User: A tryptophan stands out among the phenylalanines and tyrosines at this site on a DUF5105 domain-containing protein from Chryseobacterium. I have a 93-residue minibinder for it.

Target: MRIFTTVLLGMFILCVQNFGAQTQTVKPEKVFGLYFNAFVQYDNTALAELNNYVSPFLGKENTYTMDQNEVFTKEVDQFTKNFLSNFPEEIAAQSQNEAKAFFTKMLGNFKNATYSIKNIKTIPNQQADNQNISEVSVEVAFKVPSKIAIPKFNDPKKISAEELKKYLKTTTKELVDADKKITVMQIFKLYQKKDGENIYYWNGGPEELVWKLYEFYFKNFNPDNK

Starting binder: DKFEKIMKKIQKKLIEEMEKQGFDPSQVFFVMLIFSPFIHFQVKREFYRKMGRGPFREFRREFFDDDDDDDDEDLDDEEIDEIVEEAMKLLKK

How should I read the results?

Model: The structures and effects on binding all come from a model, with nothing measured. Each step is compared with the reference, the best design so far.

User: Binder Y48 rests against that tryptophan, target W211, and binder F59 against target W202. Does predicted binding get worse or better with Y48->I/F59->T?

Model: Most likely neither. I48 still reaches W211, while T59 only grazes target T63, so the W202 contact seems dispensable. The reference stays.

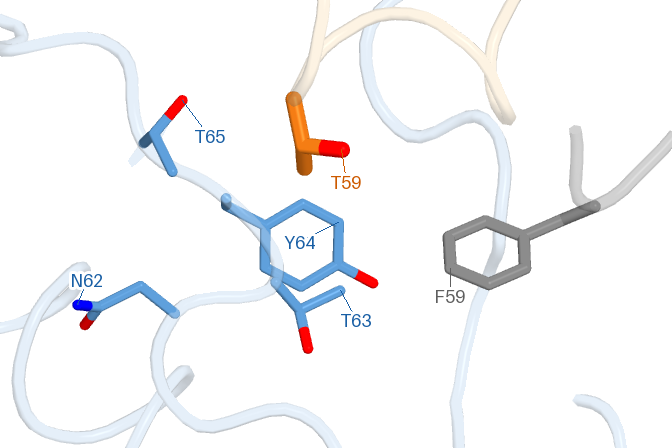
F59->T near target T63, with the old binder overlaid on the new pose; old side chains are gray, new ones orange and target residues blue. Only one of the repeated predictions is pictured each time, with dashes for its possible hydrogen bonds; a bond that most other predictions lack is treated as absent in the text.

User: Binder H40 lies against target Q78 and F79, and binder L91 brushes target N222. Does H40->N/L91->D improve or worsen binding?

Model: The model says it worsens it, so both are dropped. N40 keeps only F79, and D91 has no lasting partner. The smaller asparagine may cover this helix less well, though either change could be responsible.

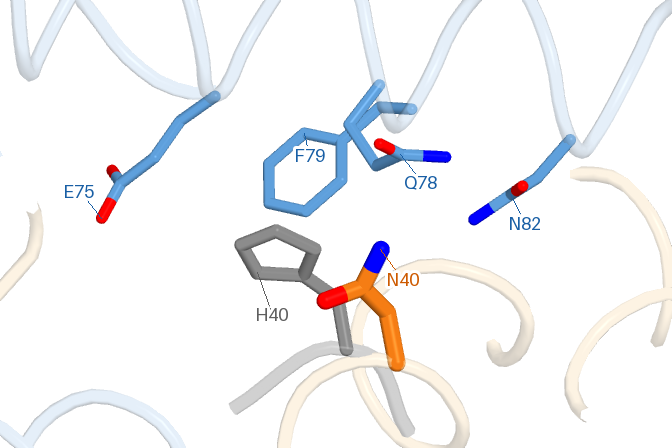
H40->N beside target E75, Q78, F79 and N82.

User: Evaluate Y48->L/F59->Y, at the positions touching target W211 and W202.

Model: It probably matches the reference, which is retained. Neither new residue holds a steady contact, suggesting that simply leaning on these tryptophans adds little.

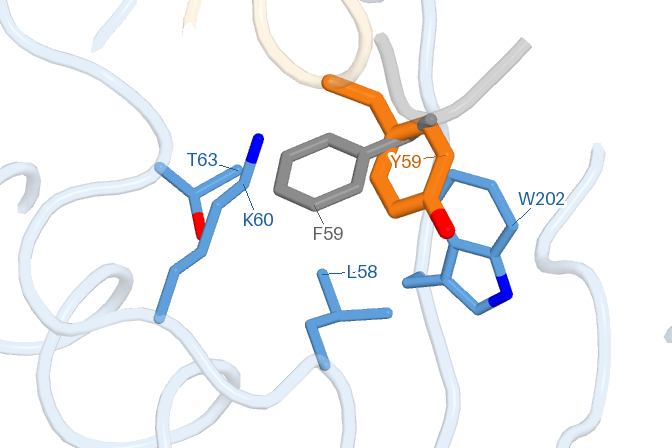
F59->Y near target K60, T63 and W202.

User: Binder F35 touches target F218, and L91 skims target N222. What's the predicted effect of F35->I/L91->K?

Model: Neutral, so neither is kept. I35 lets go of the target and K91 stays peripheral. The pose shifts and binder P37 picks up F218, perhaps compensating.

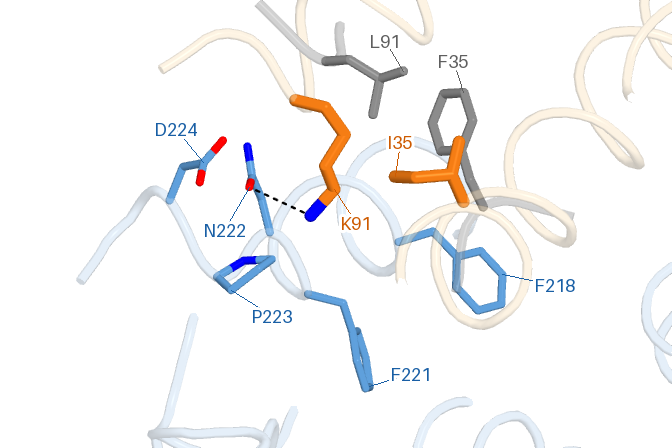
F35->I/L91->K near target F218, F221 and N222.

User: Is binding worse or better with L91->F alone, replacing that faint contact with target N222?

Model: Most likely neither, and L91 stays. F91 finds no stable partner, so the position appears too marginal for a ring to help.

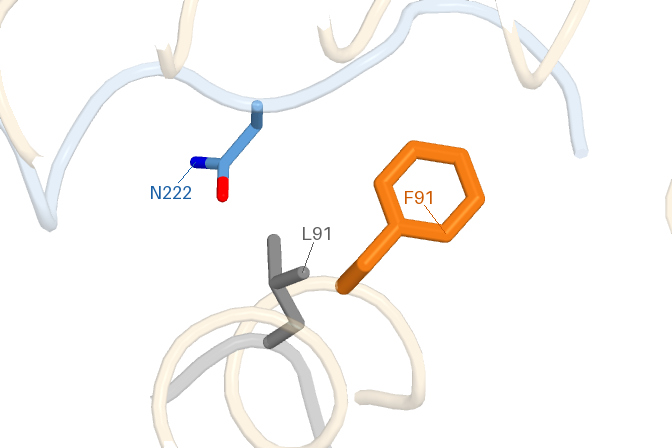
L91->F near target N222.

User: Does F35->P, replacing the ring against target F218, improve or worsen binding?

Model: It is predicted to worsen it and is discarded. P35 loses F218, the pose moves, and the binder's first helix loses packing against target K81 and N82. Since isoleucine also lost F218 without evident cost, proline's distortion of the helix is the likelier cause.

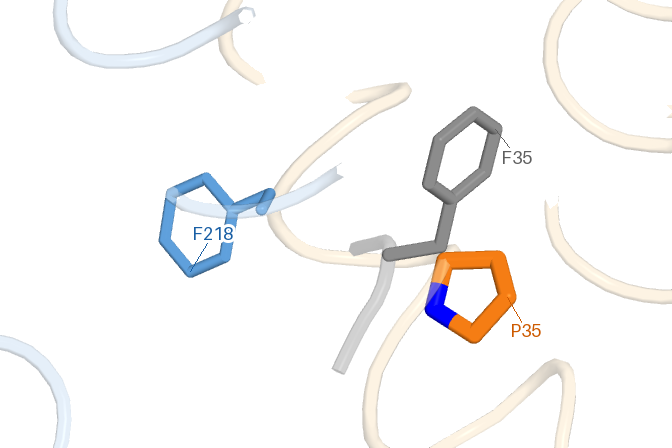
F35->P near target F218.

User: Binder F38 contacts target E215 and F218, while binder F56 lies over target G204 and G205. Evaluate F38->L/F56->V.

Model: It probably performs like the reference, which stands. In a shifted pose, L38 retains E215 and V56 retains G204. Binder P37 again takes up F218, possibly offsetting the smaller side chains.

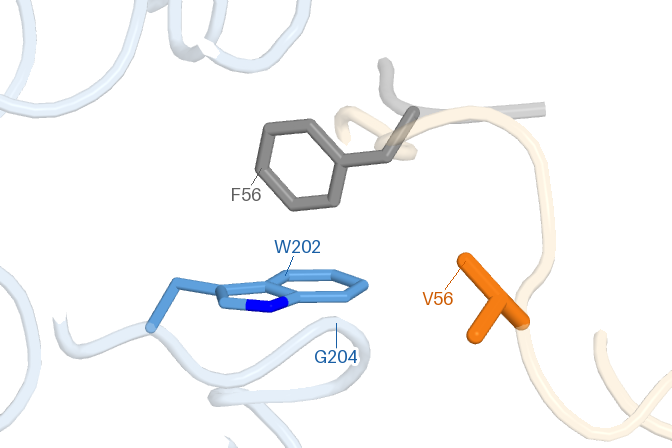
F56->V near target W202 and G204, with the old binder overlaid on the new pose.

User: Binder Y48 sits against target W211, and binder K93 has no steady partner. What's the predicted effect of Y48->H/K93->Q?

Model: Positive, and this becomes the reference. H48 keeps W211 and hydrogen-bonds to target E207, while Q93 remains unengaged. A ring that also pairs with the carboxylate could explain why this variant gains where those with isoleucine or leucine did not, though the histidine is not tested alone.

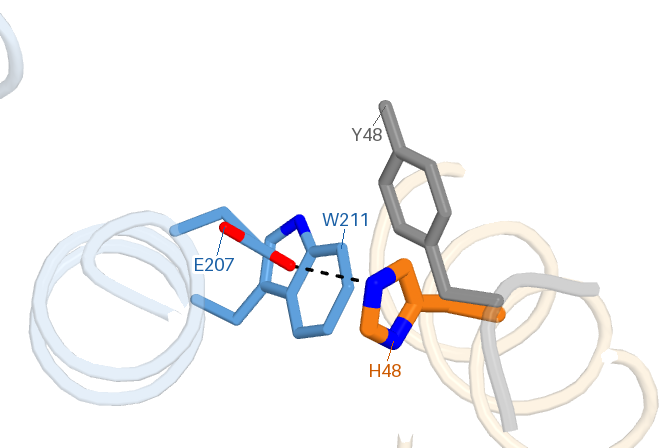
Y48->H beside target E207 and W211.

User: Binder F30 now touches target I150 and N222. Is binding worse or better with F30->H?

Model: Better, most likely, so it is carried forward. H30 nestles against target I148 and I150 and hydrogen-bonds to target Y167. A compact polar ring seems to suit a spot where greasy side chains border a hydroxyl.

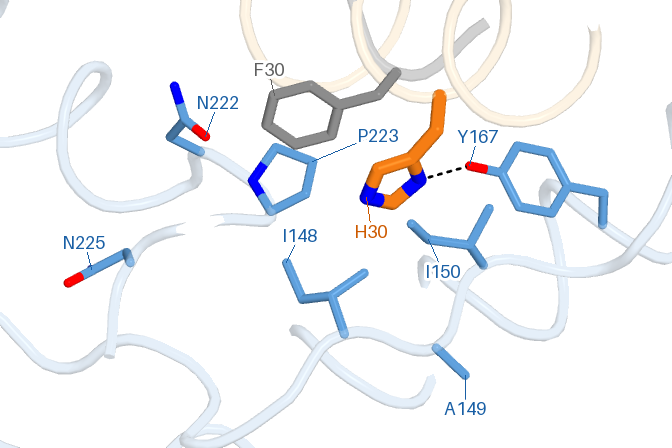
F30->H among target I148, I150, Y167 and N222.

User: Binder S26 hydrogen-bonds to the backbone of target F153, and binder F63 has no regular contact. Does S26->M/F63->G improve or worsen binding?

Model: Neither; it looks neutral in the model and is not adopted. The pose shifts, with M26 lying against target P151, F153 and P156 and G63 just brushing target K60. Nonpolar contact may make up for the lost hydrogen bond.

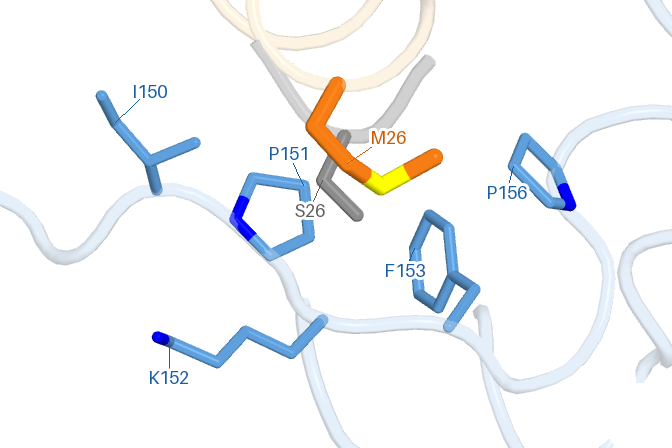
S26->M beside target P151, F153 and P156.

User: Binder H30 engages target I148, I150 and Y167, while F56 is now free of the target. Evaluate H30->Y/F56->Y.

Model: It probably underperforms the reference, so H30 and F56 remain. Y30 touches target I150 and N222, as phenylalanine did, without the Y167 bond, and Y56 stays unengaged. The pose shifts and binder L33 loses target F103. The larger ring at 30 plausibly fits less well.

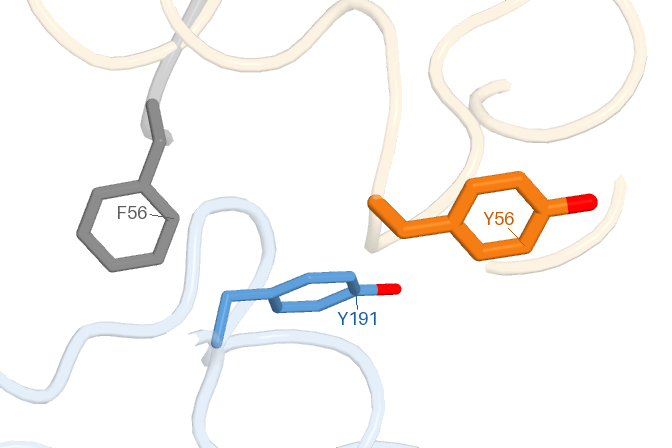
F56->Y near target Y191, with the old binder overlaid on the new pose.

User: Binder F41 spans target E75, F79, Y214 and F218. What's the predicted effect of F41->M?

Model: Negative, so F41 stays. M41 touches only target W211 and Y214. A flexible chain probably fills this aromatic surface less well than a broad, flat ring.

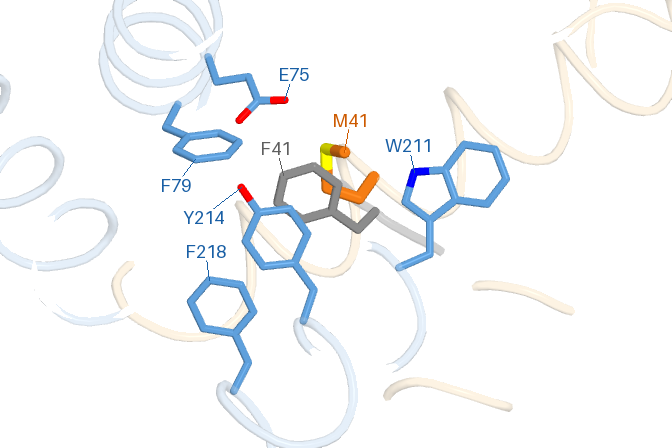
F41->M among target E75, F79, W211, Y214 and F218.

User: Binder L33 sits among target F83, F102, F103, Y167, L168 and T171, and binder E58 grazes target K60. Is binding worse or better with L33->R/E58->G?

Model: Far worse, most likely, and both are rejected. R33 hydrogen-bonds to Y167 and T171 but loses F103 and L168 as the pose shifts, while G58 skims target G204 and G205. Burying a charge in this oily pocket is the likely cost, although glycine could also weaken its own helix.

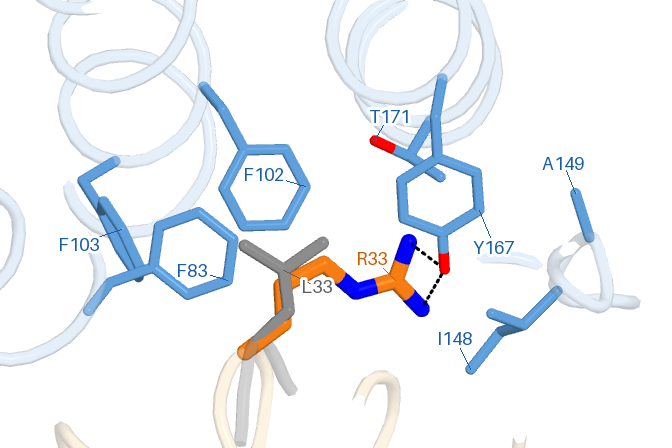
L33->R among target F83, F102, F103, Y167 and T171.

User: Binder S36 has no steady partner, and F38 meets target E215 and F218. Does S36->Q/F38->Y improve or worsen binding?

Model: The prediction is that it improves it, making a new reference. Q36 hydrogen-bonds to target N82 and the backbone of target F79, and Y38 adds contact with target K219. In the adjusted pose, binder H40 bonds to target E75 and N82, and binder Q11 to target N86. Glutamine's longer reach may help knit this polar network, but the two changes cannot be credited separately.

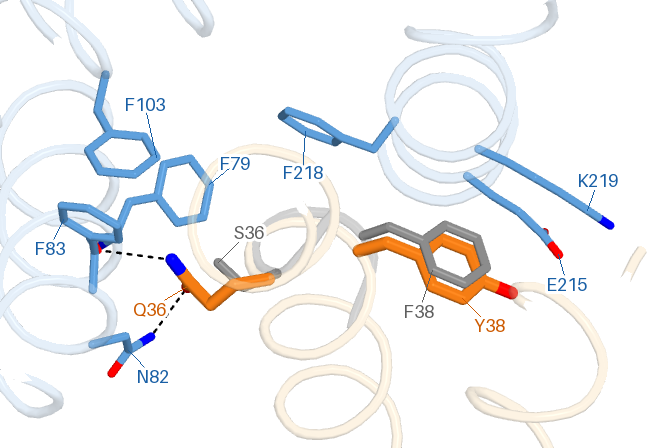
S36->Q/F38->Y with target F79, N82, E215, F218 and K219.

User: Evaluate H40->E, given that histidine bonds to target E75 and N82 and lies against target Q78 and F79.

Model: It probably falls far below the reference, so H40 is kept. E40 holds F79 and N82 but loses E75 and Q78, and binder Q36 and Q11 lose their bonds to target N82 and N86. An acid near E75 likely brings repulsion and unsettles the network.

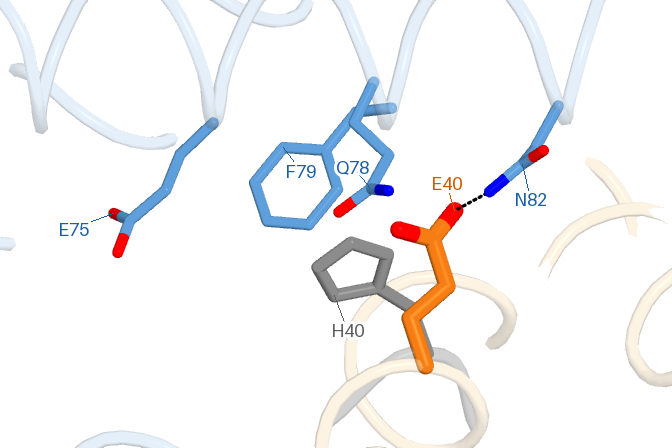
H40->E beside target E75, Q78, F79 and N82.

User: Binder E58 now brushes target E207, and binder E62 hydrogen-bonds to target T65 and the backbone of target M66. What's the predicted effect of E58->L/E62->A?

Model: Neutral, leaving the reference unchanged. Neither replacement holds the target, while binder H30 gains a bond to the backbone of target I148. The E62 bonds seem expendable.

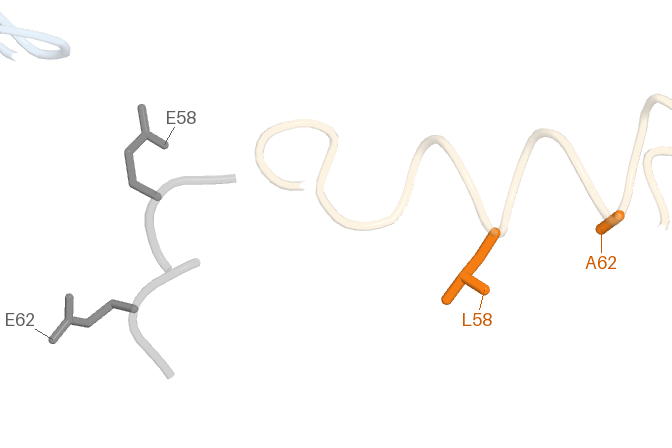
E58->L/E62->A, with the old binder overlaid on the new pose and no target residue close enough to draw.

User: H40 bridges target E75 and N82, and F41 now rests against target W211 and Y214. Is binding worse or better with H40->E/F41->M?

Model: Much worse, most likely, and the pair is dropped. M41 preserves those contacts, but E40 again loses target E75 and Q78, and binder Q36 loses its bond to the backbone of target F79. Each change was also unfavorable alone, and the acid probably does most of the damage.

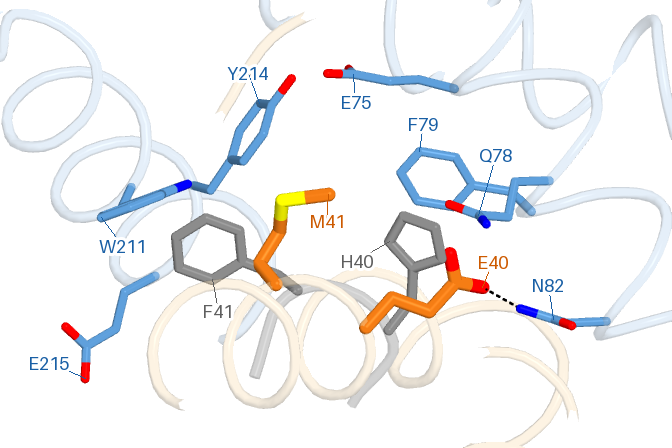
H40->E/F41->M near target E75, F79, N82, W211 and Y214.

User: Which design comes out best, and what does this target want?

Model: The best carries F30->H/S36->Q/F38->Y/Y48->H/K93->Q. It is predicted to bind far better than the start, with a confidently modelled interface.

Final binder: DKFEKIMKKIQKKLIEEMEKQGFDPSQVFHVMLIFQPYIHFQVKREFHRKMGRGPFREFRREFFDDDDDDDDEDLDDEEIDEIVEEAMKLLKQ

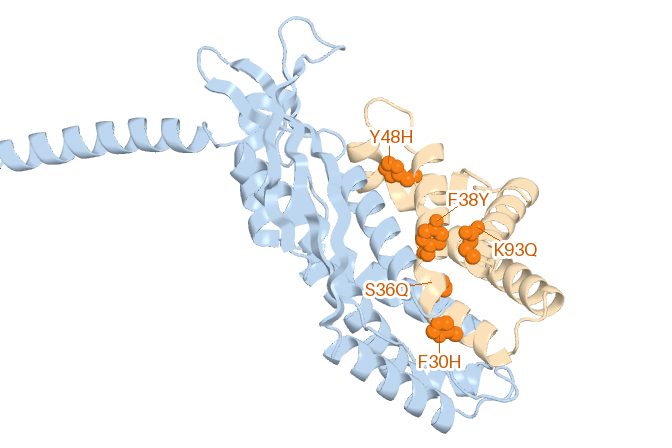
The final complex, with the target pale blue, the binder pale orange and side chains that differ from the start as orange spheres.

The predictions favor a hydrophobic core on the binder's second helix, with L33 in the pocket of target F83, F102 and F103, and an aromatic ring at binder 41 against target W211 and Y214. Binder F29 and P37 also contact this aromatic surface, though neither is varied.

Around that core they favor polar side chains: H40 facing target E75 and N82, H30 beside target I148 and I150, and H48 by target E207, although the hydrogen bonds first seen for H30 and H48 do not persist in the final model. They also favor Q36 toward target N82, paired with Y38 along target F218 and K219. Binder positions 56, 59, 62 and 91 appear to matter little.

The predictions argue against an acid at binder 40, a buried charge at 33, a larger ring at 30, methionine at 41 and a helix-breaking proline at 35.